An arginine stands on a helix of this Streptomyces plasmid stabilization protein, its long, positively charged side chain flanked by leucines and alanines. That mostly helical surface is the target here, and the binder is an antibody Fv. Everything said about binding, from structures to outcomes, comes from computation rather than measurement.

The target: MTYGIVWEQTAVYAAARHLADDPAGLRQLLSAVDLLSGEPCPQGAAVFGSGLCRIHVGRYRVLYTLARDPGAVVILHVGRLG

The starting design: VH: QVQLQESGPGLVKPSETLSLTCTVSGFTDRVYWDHWVRQAPGKGLEWLGVITFLGITSYNTPFTSRLTISVDTSKNQFSLKLSSVTAADTAVYYCARDDAEGDTHWGQGTLVTVSS VL: EIVLTQSPDFQSVTPKEKVTITCRASQSVSNELHWYQQKPDQSPKLLIKHASTLFSGIPSRFSGSGSGTDFTLTINSLEAEDAATYYCQQVGKGPYTFGQGTKLEIK

A model of the two together, with the target as the first chain:
Amino acid sequence: MTYGIVWEQTAVYAAARHLADDPAGLRQLLSAVDLLSGEPCPQGAAVFGSGLCRIHVGRYRVLYTLARDPGAVVILHVGRLG
Amino acid sequence: QVQLQESGPGLVKPSETLSLTCTVSGFTDRVYWDHWVRQAPGKGLEWLGVITFLGITSYNTPFTSRLTISVDTSKNQFSLKLSSVTAADTAVYYCARDDAEGDTHWGQGTLVTVSS
Amino acid sequence: EIVLTQSPDFQSVTPKEKVTITCRASQSVSNELHWYQQKPDQSPKLLIKHASTLFSGIPSRFSGSGSGTDFTLTINSLEAEDAATYYCQQVGKGPYTFGQGTKLEIK
Repeated sequence: MTYGIVWEQTAVYAAARHLADDPAGLRQLLSAVDLLSGEPCPQGAAVFGSGLCRIHVGRYRVLYTLARDPGAVVILHVGRLG
Repeated sequence: QVQLQESGPGLVKPSETLSLTCTVSGFTDRVYWDHWVRQAPGKGLEWLGVITFLGITSYNTPFTSRLTISVDTSKNQFSLKLSSVTAADTAVYYCARDDAEGDTHWGQGTLVTVSS
Repeated sequence: EIVLTQSPDFQSVTPKEKVTITCRASQSVSNELHWYQQKPDQSPKLLIKHASTLFSGIPSRFSGSGSGTDFTLTINSLEAEDAATYYCQQVGKGPYTFGQGTKLEIK
């Protein structure tokens, strides 16, 4: 089953802040998020109640949720751990 | 087969805006980075800037006030506008797209001459 | 801005010899360095990505090594078609930058 990837605008802005100082990290982040379309709960994902999920990609964390109608991964927040 | 093709005027007058479009075909991935690179005659390669499929941009420092890169994901196109051009902006302009694996696909380049 | 300095600027080489080109970055770029080949009147062609990964369709005589600040492109048995200008590019920190280029000619 393939999920669409939907970025909330605040998550886009959060990611954008890292393009200049960490383009390689941003590439890893965006690529890992895209993989959620085929595997929304990958190994290492933290799963919380109500469909809230978190993955780590390098020094970034991505908070997302799964919507059923239509099936989508909704990217809510991007944070950096360092 | 991924193909990129630059299009736009080859001659631009000083103080005007250089405008180019890159059309991408044969590319189906959802995640990509679109670049503009130029090369003045007899000189090396100069990176101008990038736009991602999400519309996130980063420009090389000398161009931050004059350069705009945009993307139209529905048309598989991206564009460059460089304002207030001078003869120093005469170059071959290349478009390029990175995929998620880090592979880069280049257009053939188009010469833009800035002259009265 | 990260400056990439290539060496040599120019080299005239006999076919079948081993050729080594170096690229030194003014700051660490970890493995985020690419090598390009450019022939006259052509666009750049990706050879090596991420310091050492050979791009698809590139002959195995090309290889790359290094990390951090010191990088090397090697052509193990030069062929006539390898006459070109070679550029390194860093993509570890914005703005992206290219080296000044290394021109190889065939004797």

Numbering runs sequentially along each chain, not by an antibody scheme. Binder residues are marked VH or VL, and the others are the target's. In the starting model, that arginine, Arg27, forms a salt bridge with VH Asp98, while VH Trp33 lies against Arg27 and Leu30. VH Arg30 pairs with Asp34 and hydrogen bonds to Ser37, and CDR-H2 covers Trp7, Val12, Ala16 and Leu19. Each design is made from, and compared with, the best so far: the incumbent.

What happens with VH Ser58Arg, in CDR-H2? The substitution is predicted to be strongly deleterious. The serine rests against Leu19, whereas the arginine design has no reliable pose. A long, charged side chain probably fits poorly against this hydrophobic residue.

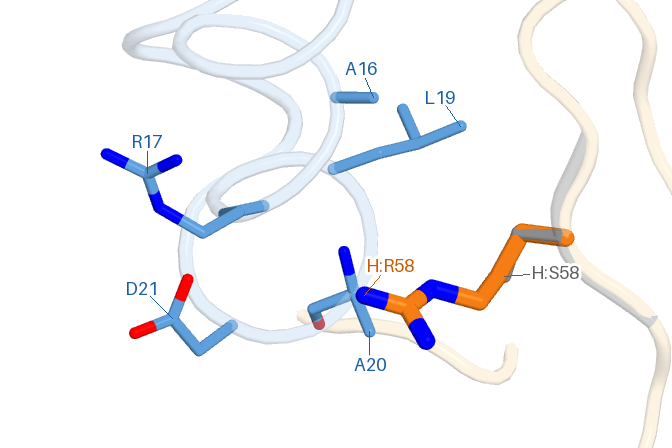
VH Ser58Arg is laid onto the incumbent's pose near Ala16, Arg17 and Leu19, with the old side chain gray, the new one orange and target residues blue. These views use one predicted model apiece and draw its polar contacts as dashes; the text counts only contacts that most of the models share.

How does VL Lys93Arg fare in CDR-L3? It is predicted to be neutral, so the incumbent stays. Lysine and arginine both only graze Ala20, Asp21 and Pro23, and trading one flexible cation for another seems to alter little.

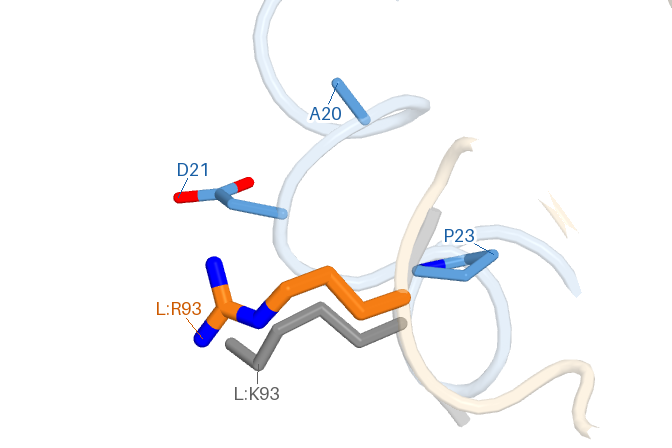
VL Lys93Arg is shown with Ala20, Asp21 and Pro23.

What about VH Ile56Thr, in CDR-H2? This design is computed to be highly unfavorable. Isoleucine sits on the nonpolar patch formed by Val12, Ala16 and Leu19, and with threonine the binder cannot be placed with confidence. The smaller side chain likely covers less of the patch and brings a hydroxyl with no obvious partner.

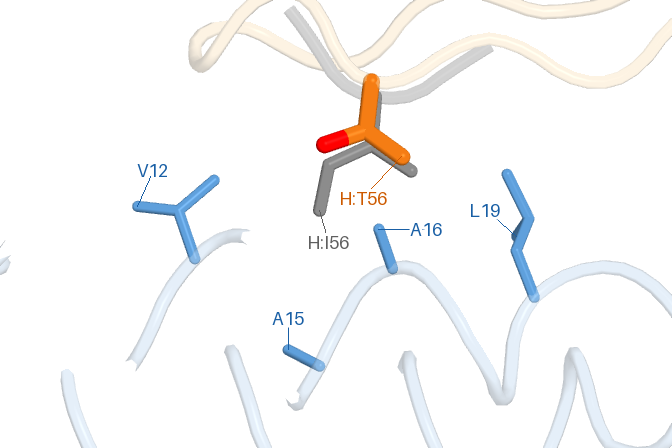
VH Ile56Thr is overlaid on the incumbent's pose beside Val12, Ala15, Ala16 and Leu19.

Does the neighboring VH Thr57Met make a difference? Its effect is predicted to be neutral, and it is not kept. Either side chain just brushes Leu19. VH Trp33 picks up a contact with Leu26, without any evident advantage.

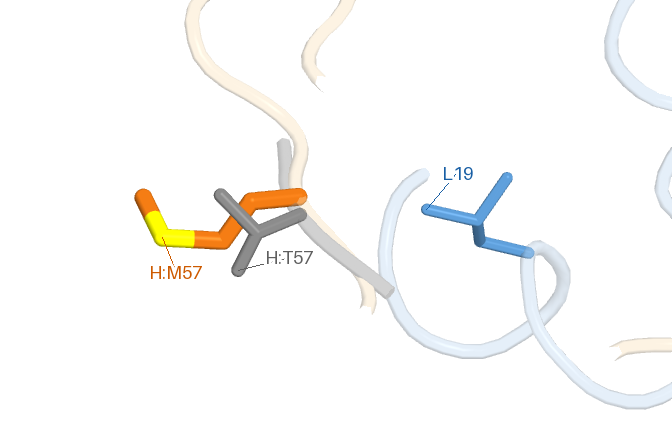
VH Thr57Met appears beside Leu19.

What does VH Val50Ala do in the same loop? It is computed to be unfavorable. Valine makes only glancing contact with Leu19, yet the alanine design's pose is uncertain. So light a contact hardly explains the result, though valine may also support nearby binder side chains.

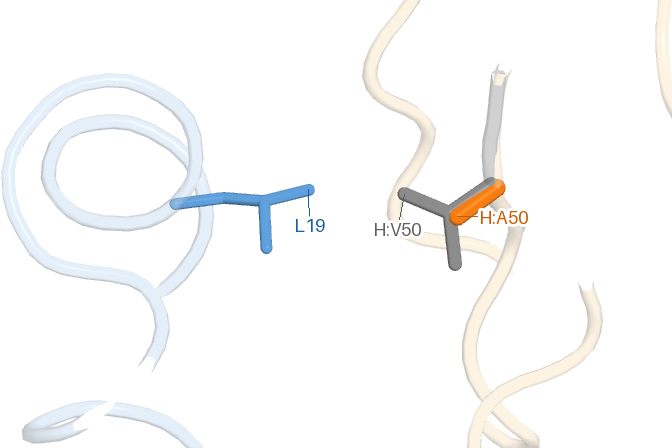
VH Val50Ala is drawn with Leu19.

How does CDR-H3 respond to VH Asp98Tyr? The change is predicted to be severely deleterious. It removes the carboxylate that pairs with Arg27, and no dependable pose emerges. An aromatic ring can stack on arginine, but here it appears to be no replacement for the charge.

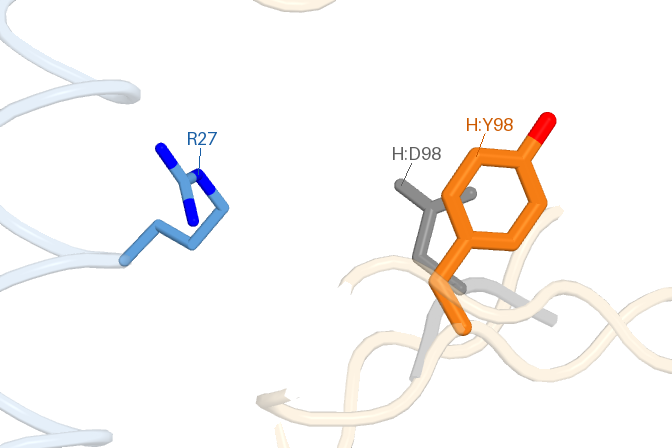
VH Asp98Tyr is shown next to Arg27.

And VH Asp98Trp? This too is computed to be very unfavorable. The salt bridge to Arg27 is again impossible, and the model cannot settle on a placement. Tryptophan often partners cations well, but its bulk may be hard to house in a space that fits aspartate.

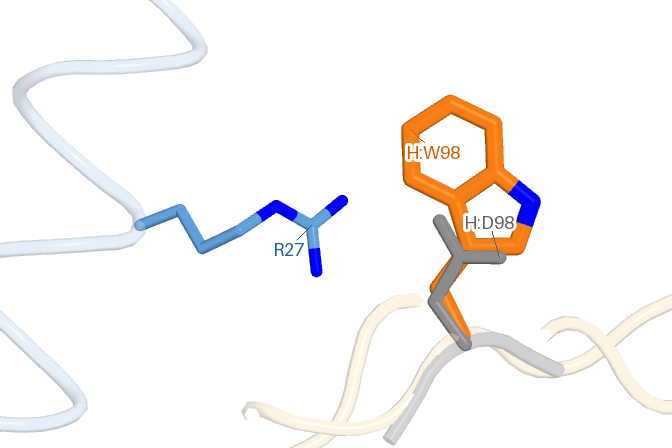
VH Asp98Trp is laid onto the incumbent's pose by Arg27.

What comes of VL Glu32Ile, in CDR-L1? The design is predicted to be strongly deleterious. Glutamate lies against Ala24, while the isoleucine variant gives no trustworthy interface. That contact alone does not explain the loss, since isoleucine should suit an alanine. Perhaps the negative charge helps near the helix bearing Arg27.

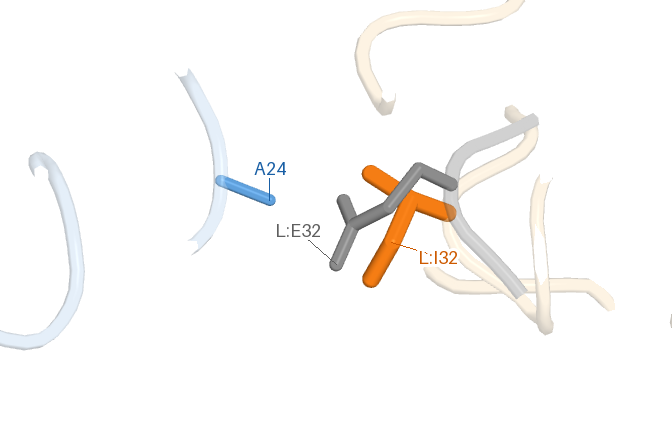
VL Glu32Ile appears with Ala24.

Where does VH Asp98Ile land? It is computed to be highly unfavorable. Isoleucine cannot pair with Arg27 as aspartate does, and the pose is unresolved. With aliphatic and aromatic replacements faring alike, the missing charge is the likeliest common cause.

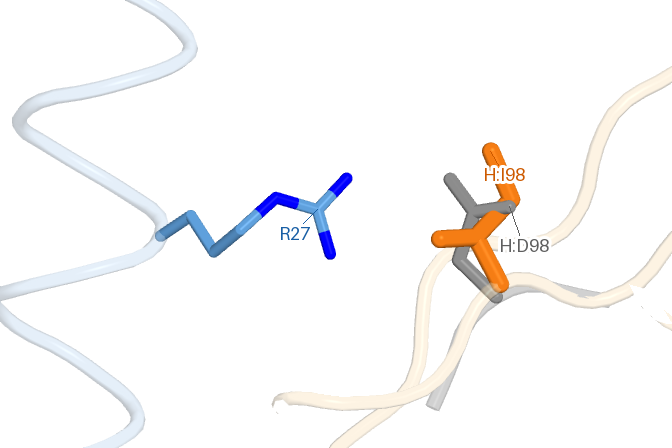
VH Asp98Ile is superimposed on the incumbent's pose near Arg27.

What is the effect of VH Ala100Tyr, further along CDR-H3? It is predicted to be deleterious, leaving the starting design as the incumbent. Alanine only skims Ser31, and the tyrosine design lacks a convincing pose. There may be too little room for a ring between loop and helix.

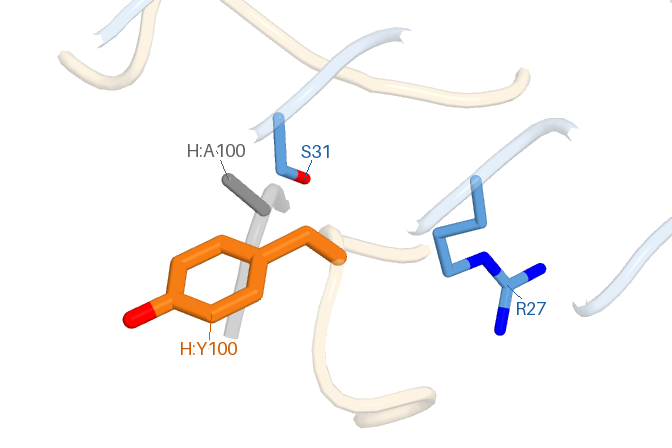
VH Ala100Tyr is drawn with Arg27 and Ser31.

What about VH Ala100Ser? This substitution is predicted to be beneficial, and the design becomes the incumbent. Serine skims Ser31 just as alanine did. Elsewhere, VH Trp33 gains contacts with Leu19, Pro23 and Leu26, while VH Asp99 loses its backbone hydrogen bond to Arg27. A small polar residue may let the loop settle differently and seat the tryptophan more fully, though the local contact gives no explanation.

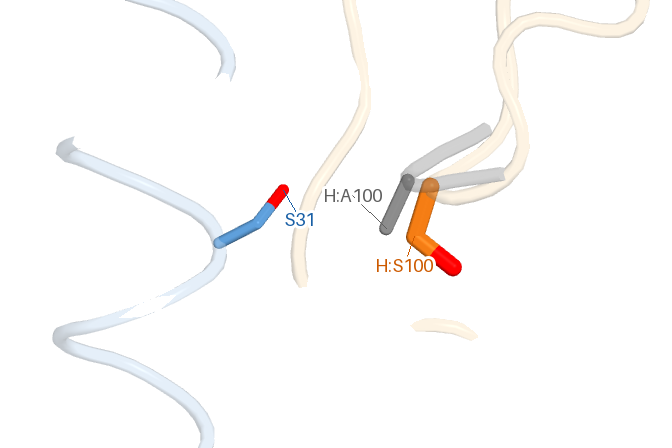
VH Ala100Ser is shown beside Ser31.

How does VH Ile56Tyr compare with this incumbent? It is computed to be strongly unfavorable and is dropped. Isoleucine's fit against Val12, Ala16 and Leu19 gives way to an uncertain pose. The rigid, hydroxyl-tipped ring is plausibly the wrong shape for this patch.

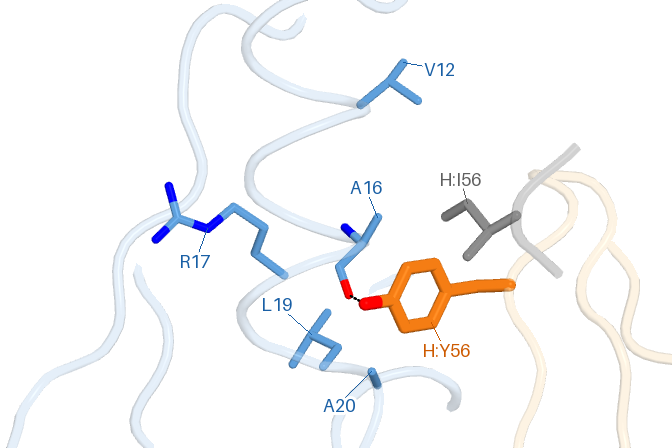
VH Ile56Tyr appears among Val12, Ala16, Arg17, Leu19 and Ala20.

What follows from VH Phe53His, in CDR-H2? The substitution is computed to be favorable, and it joins VH Ala100Ser in the incumbent. Histidine leans on Leu30 as phenylalanine did, and VH Thr52 now reaches that leucine too. The smaller, more polar ring may allow the loop to approach the helix more closely.

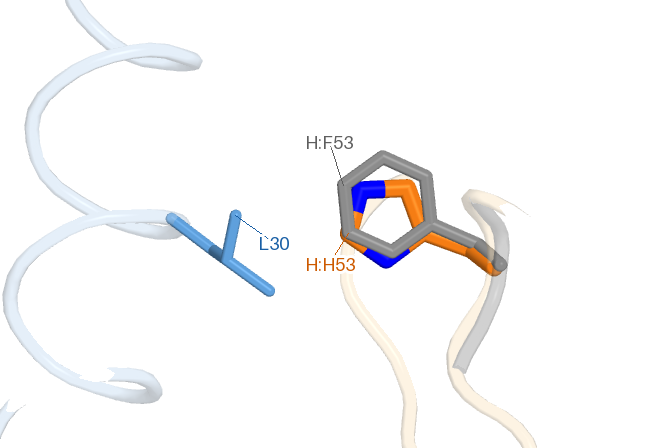
VH Phe53His is drawn with Leu30.

How does VH Ile56Met fare? It is predicted to be strongly beneficial and is carried forward. Methionine keeps isoleucine's contacts with Val12 and Ala16, adds Ala15 and leaves Leu19, which VH Val50 now presses against. Meanwhile, VL Lys93 meets Asp21 and VL Tyr96 hydrogen bonds to Arg27. A flexible, unbranched, nonpolar side chain probably follows this surface better than isoleucine, threonine or tyrosine, letting both chains settle in.

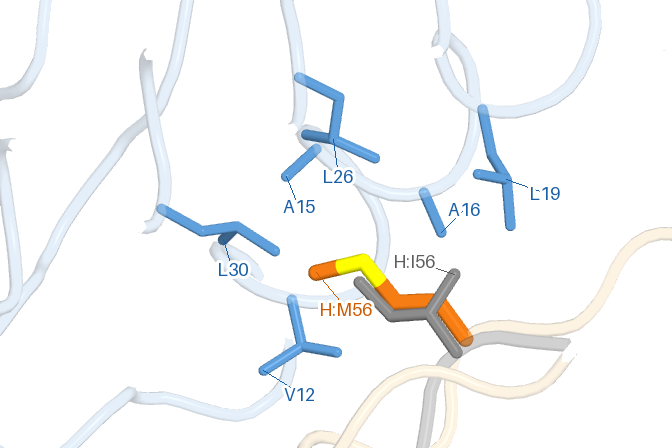
VH Ile56Met is shown with Val12, Ala15, Ala16, Leu19, Leu26 and Leu30.

What does VL Gly94Tyr bring to CDR-L3? The result is predicted to be neutral, so glycine stays. Tyrosine preserves the backbone-to-backbone hydrogen bond with Ala20 and adds packing against Leu19, Ala20 and Pro23. However, VH Trp33 loses touch with Leu19, Pro23 and Leu26, so the gains and losses may cancel.

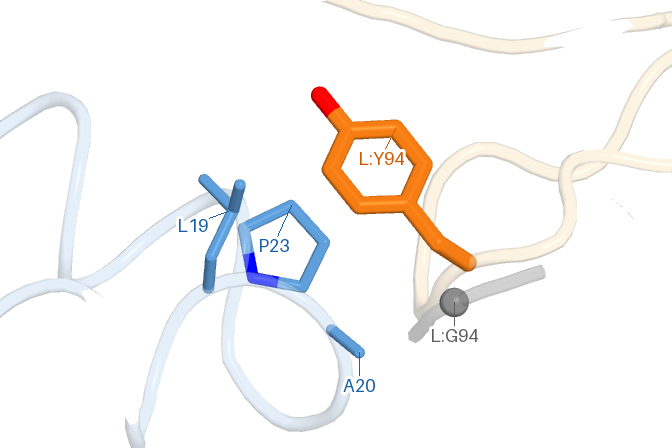
VL Gly94Tyr appears with Leu19, Ala20 and Pro23.

The best design overall combines VH Phe53His, VH Ile56Met and VH Ala100Ser. It has a confidently modelled interface and is computed to be far more favorable than the start.

Its sequence: VH: QVQLQESGPGLVKPSETLSLTCTVSGFTDRVYWDHWVRQAPGKGLEWLGVITHLGMTSYNTPFTSRLTISVDTSKNQFSLKLSSVTAADTAVYYCARDDSEGDTHWGQGTLVTVSS VL: EIVLTQSPDFQSVTPKEKVTITCRASQSVSNELHWYQQKPDQSPKLLIKHASTLFSGIPSRFSGSGSGTDFTLTINSLEAEDAATYYCQQVGKGPYTFGQGTKLEIK

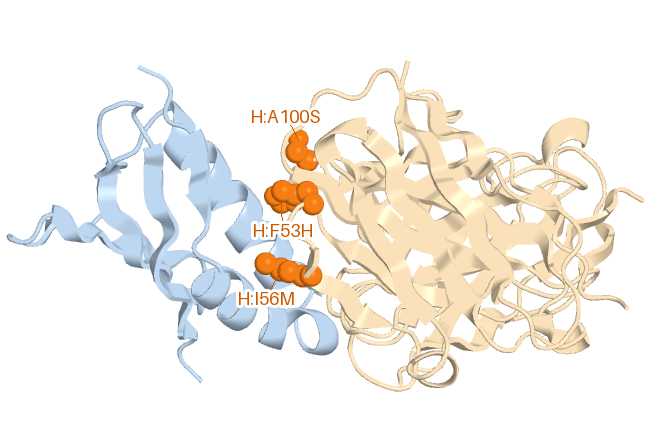
The final complex is shown whole, with the target pale blue, the binder pale orange and the side chains that differ from the start as orange spheres.

For this target, the predictions favor a binder that answers Arg27 with a negative charge and fits closely over the nonpolar surface beside it. That means aspartate at VH 98, with VH Trp33 and VL Tyr96 also engaging the arginine in the model. They favor flexible, hydrophobic methionine at VH 56 over Val12, Ala15 and Ala16, histidine at VH 53 against Leu30, and a small serine at VH 100. VH Val50, VH Ser58 and VL Glu32 are best retained. VH Arg30 on Asp34 and VH Leu54 on Trp7 also contribute contacts, though neither was varied.

VH 57, VL 93 and VL 94 tolerate the substitutions tried, with no predicted gain. The changes to avoid are an aromatic or aliphatic residue at VH 98, threonine or tyrosine at VH 56, arginine at VH 58, tyrosine at VH 100, alanine at VH 50 and isoleucine at VL 32.